# Shaping a nanobody against a bacterial DNA-binding protein

A leucine sits near the end of a helix on the target, a bacterial starvation-inducible DNA-binding protein. Around it lie more hydrophobic side chains and several lysines, and this mixed surface is where our nanobody is modelled to land.

The target: MKISIGLDAKQIKDNVKALSVLLADEHILYTKTRNAHWNVEGADFHAMHVFFESQYDELEEIIDEVAERIRQLGQMAPGSLKDFVQLTRLSERKLSKNDSQSFIKALLEDQESVISYIREVVAKMDDSKDFGTEDFLVGLLEKHEKMAWMLRAHL

The starting nanobody: QVQLQESGGGLVQAGDSLRLSCAASGRTDDIFFMGWFRQAPGKEREFVAGILVISGKTHYADFVKGRFTISRDNVKNTVYLQMNSLKPEDTAVYYCAASDDVFSSDDDEYQEYWGQGTQVTVSS

Co-folded model of the target and the binder:
Amino acid sequence: MKISIGLDAKQIKDNVKALSVLLADEHILYTKTRNAHWNVEGADFHAMHVFFESQYDELEEIIDEVAERIRQLGQMAPGSLKDFVQLTRLSERKLSKNDSQSFIKALLEDQESVISYIREVVAKMDDSKDFGTEDFLVGLLEKHEKMAWMLRAHL
Amino acid sequence: QVQLQESGGGLVQAGDSLRLSCAASGRTDDIFFMGWFRQAPGKEREFVAGILVISGKTHYADFVKGRFTISRDNVKNTVYLQMNSLKPEDTAVYYCAASDDVFSSDDDEYQEYWGQGTQVTVSS
Repeated sequence: MKISIGLDAKQIKDNVKALSVLLADEHILYTKTRNAHWNVEGADFHAMHVFFESQYDELEEIIDEVAERIRQLGQMAPGSLKDFVQLTRLSERKLSKNDSQSFIKALLEDQESVISYIREVVAKMDDSKDFGTEDFLVGLLEKHEKMAWMLRAHL
Repeated sequence: QVQLQESGGGLVQAGDSLRLSCAASGRTDDIFFMGWFRQAPGKEREFVAGILVISGKTHYADFVKGRFTISRDNVKNTVYLQMNSLKPEDTAVYYCAASDDVFSSDDDEYQEYWGQGTQVTVSS
């Protein structure tokens, strides 16, 4: 699909590749956060059940925004679980315990990986004219930093 | 345009190791995925291993589980396939492939660039 928005094809291609990896990471993190919501055990179950729900609700919105940004750049977004598994930088290792601390530590590690990735992508955009994608990613960086803080506050 | 050159194939005995190399040249800044496929006589070409350039993420076919390792030298734009514990069933022509597409990286239909292939023969 051809678009005319003041960006050359290389800029679009590079940004879509980075966004596609991010989209995959967001789906994996979302799924792991839902797993924590379903499977957490302990005296703090209710608080953690509600907390993890608030986290994956935020991730759901982020997922939609990332996919739609790819579409706004005129490219197809990855939309299959196979694509997400192949693209993601995150791992899906099974935890040995189902307590809240174990889930929180694992999710925090993933959030910090996503934060680092977004920061690296933005840093590489110094000469890019895609100010829209840059601003979008900086906004996501702030959202993820807040989610990471909320996780870290439980440790 | 991207050009891919494989090297390192040959004849080895079962249990031996072999290292394949694939050097990419041309417009290599467009490459998103690099990987290895193989084709034995009378068989369809199948995915072996791949690496995403942007992230370094690796992916392996089930049949290589723990025996093969893919790696990339970012400076030389070269991908390596370290093949350990080789079996006669690994005998095939091994092809380097590359794509600038984010979809279906383990599917040979979506690879834009192919090397000429290097023969690996594993005798019992």

Numbering is sequential along each chain, with no antibody scheme. Every structure and change in binding here comes from computation, not experiment. Each candidate is built on the current lead and compared with it, beginning with the starting nanobody.

## 1. What does F32E do?

The binder's F32, in CDR1, rests against the target's K17 and L87. With glutamate there, computed binding goes down, and no reliable bound structure emerges. A charge probably makes a poor substitute for a ring beside leucine, even with lysine nearby.

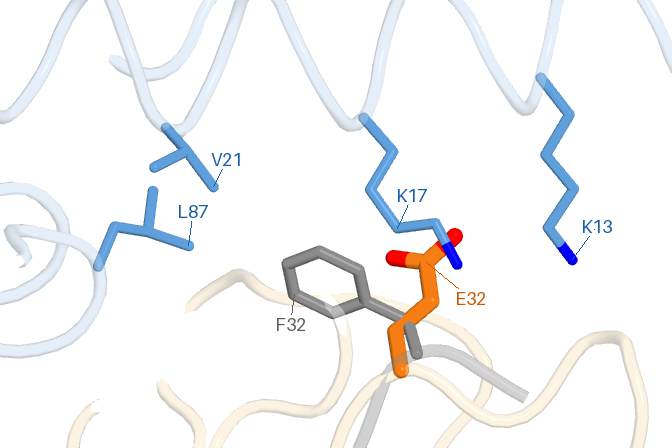
F32E near the target's K17, V21 and L87, with the old side chain gray, the new one orange and target residues blue. Here and below, any dashes link polar atoms that lie close in one sampled model; some don't hold up in repeat predictions, and the text doesn't count them.

## 2. How do D100N and V102W fare?

In CDR3, D100 forms a salt bridge with the target's K13, while V102 touches K17 and S20. This candidate is predicted to bind more weakly, with no dependable placement. The lost charge or tryptophan's bulk could be responsible.

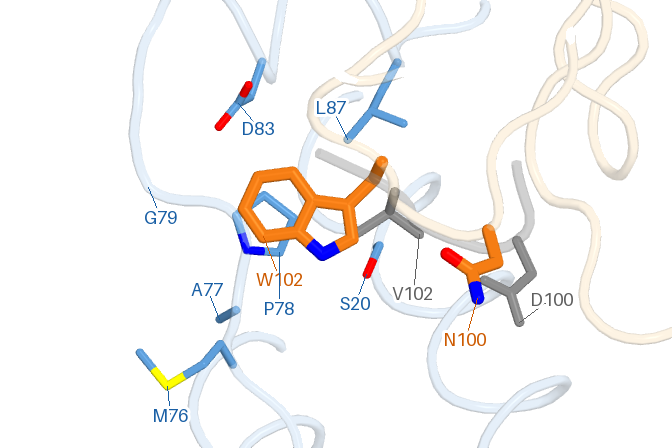
V102W and D100N, with the target's S20, P78 and L87.

## 3. What about D30L, F32Y, S104L and S105F?

The binder's D30 has a backbone hydrogen bond to the target's K17, and F32 meets K17 and L87. In CDR3, S104 grazes D83 and Q86, and S105 grazes Q86. Computed binding falls, and the pose becomes uncertain. Crowding is plausible, but no single mutation can be blamed.

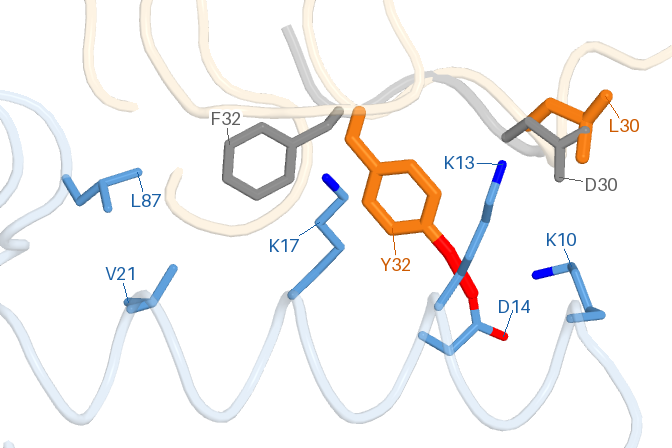
F32Y and D30L, with the target's K13, K17, V21 and L87.

## 4. What happens with S105V?

The binder's S105 only brushes the target's Q86. With valine, the nanobody is predicted to bind more tightly. V105 settles against Q86, its branched side chain probably filling space that serine leaves open. S105V joins the current lead.

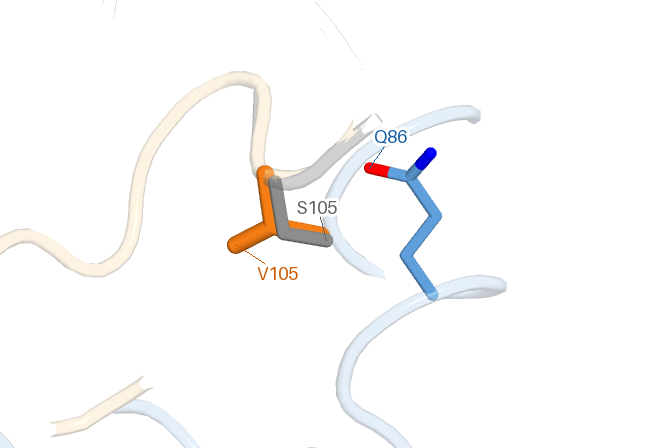
S105V beside the target's Q86.

## 5. Does S55T matter?

In CDR2, S55 lies against the target's R89. Computed binding stays about level, so the mutation is not kept. Threonine also reaches V21, and the binder's I54 picks up K17, but F32 loses its own contact with V21. These shifts may cancel.

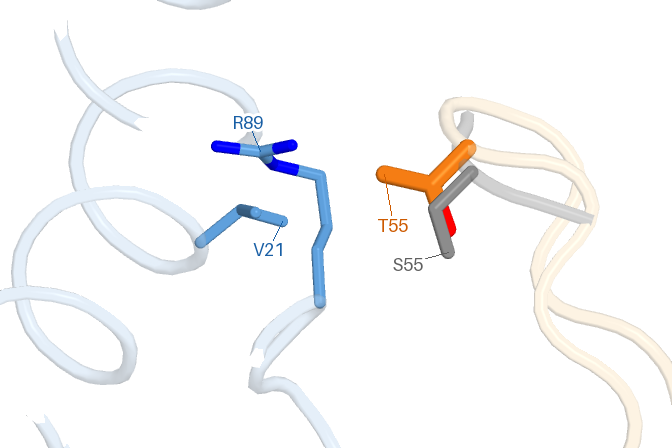
S55T with the target's V21 and R89.

## 6. Where do I54L, K57M, H59Q and D100E take us?

In CDR2, I54 touches the target's A18, K57 hydrogen-bonds to the backbone of V85 and T88, and H59 to that of Q86. D100 pairs with K13. Together, the mutations lower computed binding.

Q59 and E100 preserve the old interactions, and L54 trades A18 for K17. M57 touches R89 but cannot replace lysine's hydrogen bonds, a plausible cost. The binder's D30 also ends up near the like-charged D14 of the target.

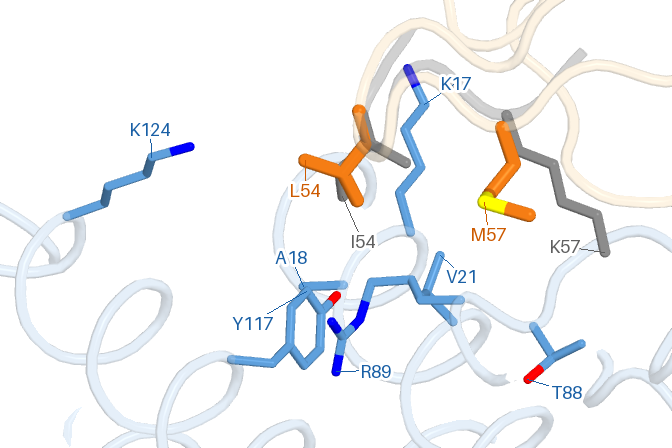
I54L and K57M, with the target's K17, A18, T88 and R89.

## 7. What does F103L change?

CDR3's F103 covers M76, A77 and P78 in a target loop. The leucine version is predicted to bind more weakly. It reaches only P78, and the binder's V105 loses contact with Q86. The broad ring seems to span this loop better.

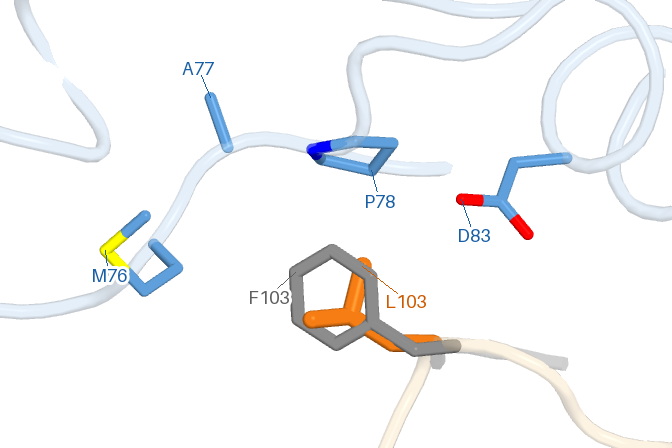
F103L with the target's M76, A77 and P78.

## 8. How does S104G compare?

In the current lead, S104 makes a backbone hydrogen bond with the target's D83. Computed binding is essentially unchanged, and the lead stands. Glycine holds no lasting contact, suggesting that the bond contributes little.

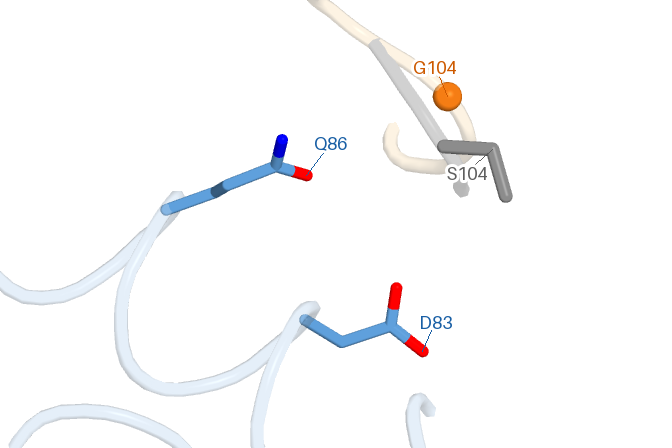
S104G near the target's D83 and Q86.

## 9. What comes of S55T with T58K?

The binder's S55 touches the target's R89, while T58 has no persistent partner. Predicted binding hardly moves, and neither mutation is kept. T55 again adds V21 and I54 gains K17. K58 finds no partner either, which may explain why its charge makes no evident difference.

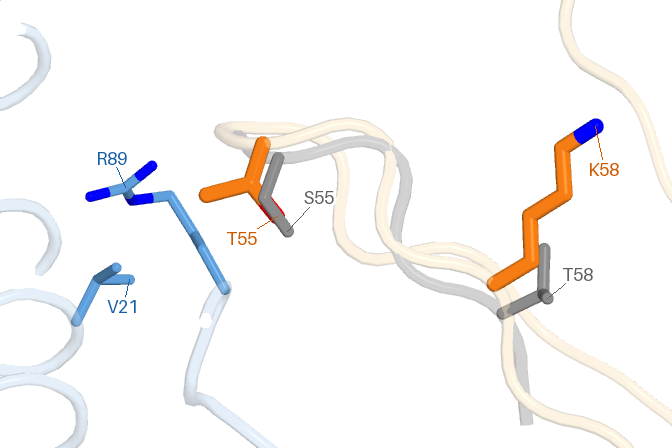
S55T and T58K, with the target's V21 and R89.

## 10. And I54V with V102I?

The binder's I54 meets the target's A18, and V102 now nestles among K17, S20 and L87. Computed binding drops sharply, leaving no trustworthy pose. Both candidates that enlarge V102 have lost ground, hinting at a tight space, though each carries a second mutation.

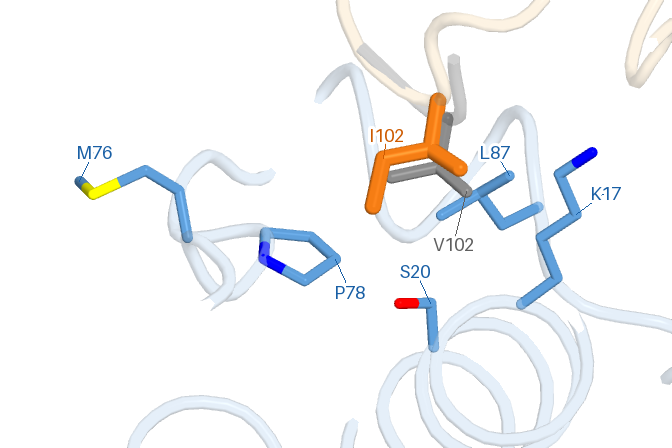
V102I among the target's K17, S20, P78 and L87.

## 11. What follows from L52W, K57Y, V105G and D106L?

The binder's L52 touches the target's L87, K57 bonds to the backbone of V85 and T88, and V105 leans on Q86. D106 forms a salt bridge with K82 and a hydrogen bond with Q86. Weaker binding is predicted for this candidate.

The pose shifts: W52 meets Q86, Y57 meets V85 and Q86, and G105 and L106 lose touch. The binder's D29, I54 and S55 lose their usual partners, although S55 gains a bond to Q86's backbone. Its R27 and D30 approach like charges, the target's K10 and D14. The new rings apparently cannot offset so much disruption.

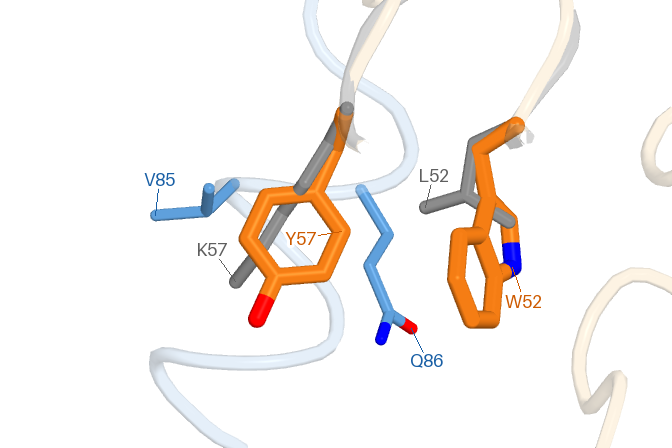
K57Y and L52W by the target's V85 and Q86, with the old binder laid onto the new pose.

## 12. Does D100E make a difference?

The binder's D100 is paired with the target's K13. Lengthening it leaves computed binding about the same, and the lead is unchanged. Glutamate keeps that salt bridge, while the one between the binder's D29 and K10 disappears. Either acid seems to fit.

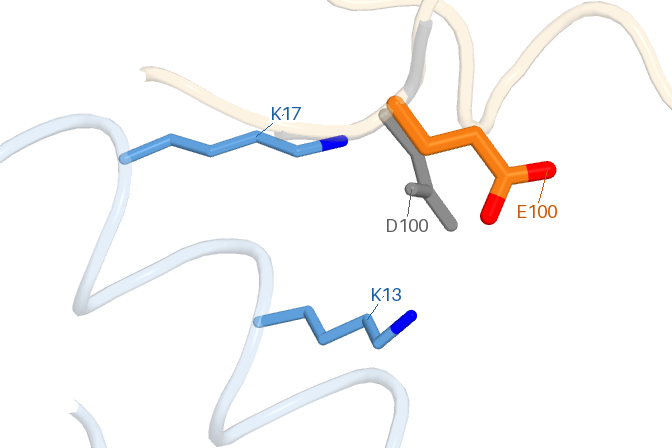
D100E with the target's K13 and K17.

## 13. What is the effect of D106G?

CDR3's D106 engages the target's K82 and Q86. Computed binding goes down. Glycine merely skims Q86, so the lost salt bridge and hydrogen bond are the likely cause, perhaps along with a floppier loop.

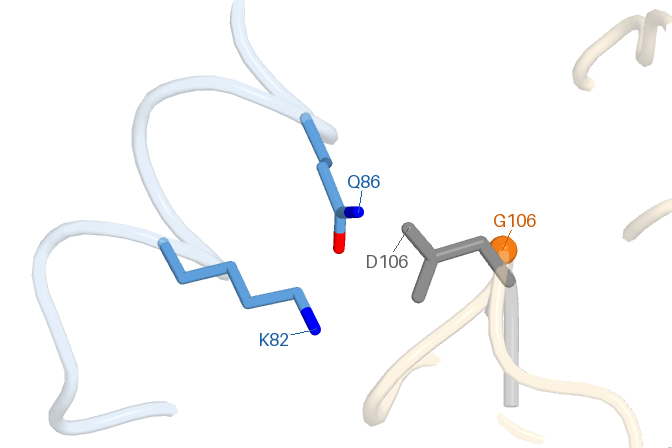
D106G with the target's K82 and Q86.

## 14. How do D29M, L52I, I54L and S55T combine?

CDR1's D29 lies along the target's K10 and forms a salt bridge with it. L52, I54 and S55 touch L87, A18 and R89, respectively. The combination is predicted to bind more tightly, and all four mutations enter the current lead.

M29 stays against K10 without the charge pairing, and I52 keeps L87. L54 spans K17 and A18, while T55 spans V21 and R89. Broader nonpolar contact may explain the gain, but the credit is shared, and S55T alone changed little.

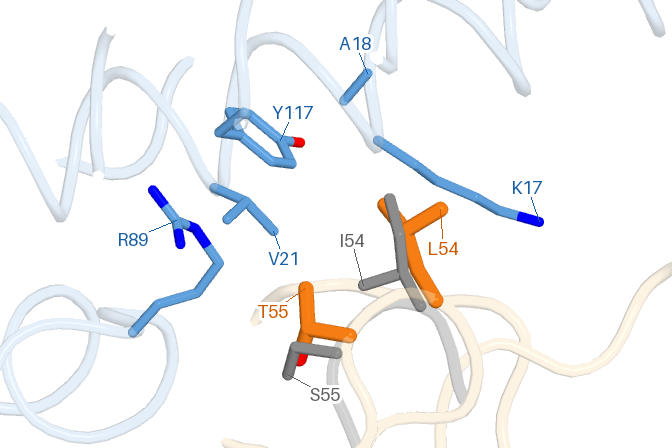
I54L and S55T, with the target's K17, A18, V21 and R89.

## 15. What do D30Y and F103R bring?

The binder's D30 now makes only glancing contact with the target's K17, and F103 covers M76, A77 and P78. Computed binding declines. Y30 lies against K10 and K13 and has a backbone hydrogen bond to K17, but R103 misses A77 and the binder's V102 loses L87. Given the F103L result, losing the ring is the likelier culprit.

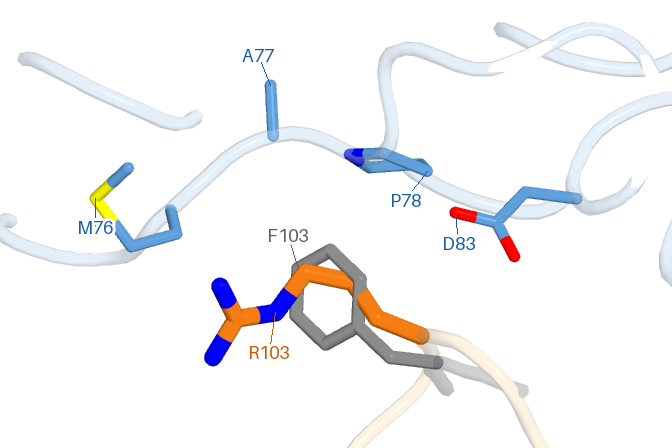
F103R with the target's M76, A77 and P78.

## 16. What about D30Y with E112D?

D30 again just skims the target's K17, while CDR3's E112 has no stable contact. Computed binding goes up, and both mutations are kept.

Y30 makes the same contacts with K10, K13 and K17, D112 stays unengaged, and the binder's D100 loses its salt bridge to K13. Tyrosine lying along the lysines' hydrocarbon stems is the likely benefit, though D30Y is never tested alone.

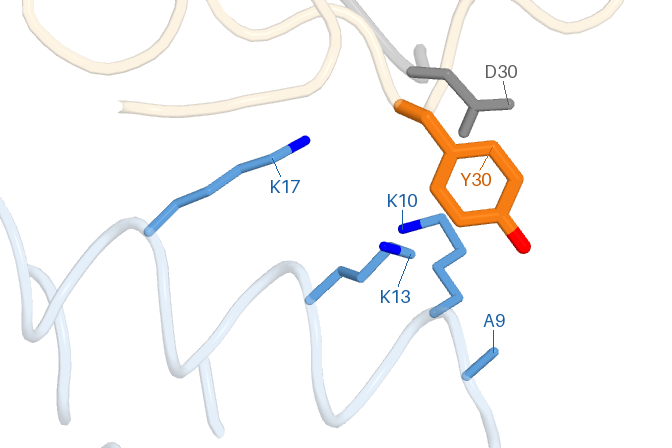
D30Y with the target's K10, K13 and K17.

## What this target wants

The best design carries D29M, D30Y, L52I, I54L, S55T, S105V and E112D. It is predicted to bind far more tightly than the start, with moderate confidence in the modelled interface.

Its sequence: QVQLQESGGGLVQAGDSLRLSCAASGRTMYIFFMGWFRQAPGKEREFVAGIIVLTGKTHYADFVKGRFTISRDNVKNTVYLQMNSLKPEDTAVYYCAASDDVFSVDDDEYQDYWGQGTQVTVSS

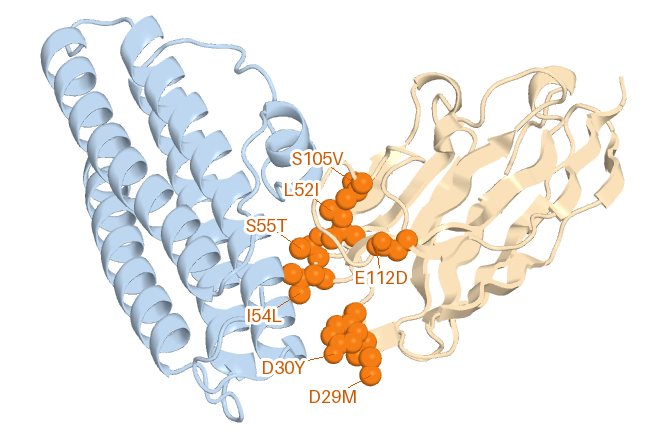
The final complex, with the target pale blue, the binder pale orange and side chains that differ from the start as orange spheres.

The predictions favor a nonpolar core. The binder's F32, I52 and V102 surround the target's L87, F103 spreads over the M76–P78 loop, and L54 and T55 cover the helix face at K17, A18 and V21. A compact valine at binder position 105 suits the target's Q86.

Charge pairing is favored selectively. The binder's D106 is worth keeping opposite K82, and so, probably, is K57 for its hydrogen bonds to the target's backbone. The target's K10 and K13 need not be met with salt bridges, since the best design lays methionine and tyrosine against them.

The predictions argue against an acid at binder position 32, giving up the ring at 103, or removing the acid at 106. Enlarging V102 also looks risky, though that evidence comes only from paired mutations.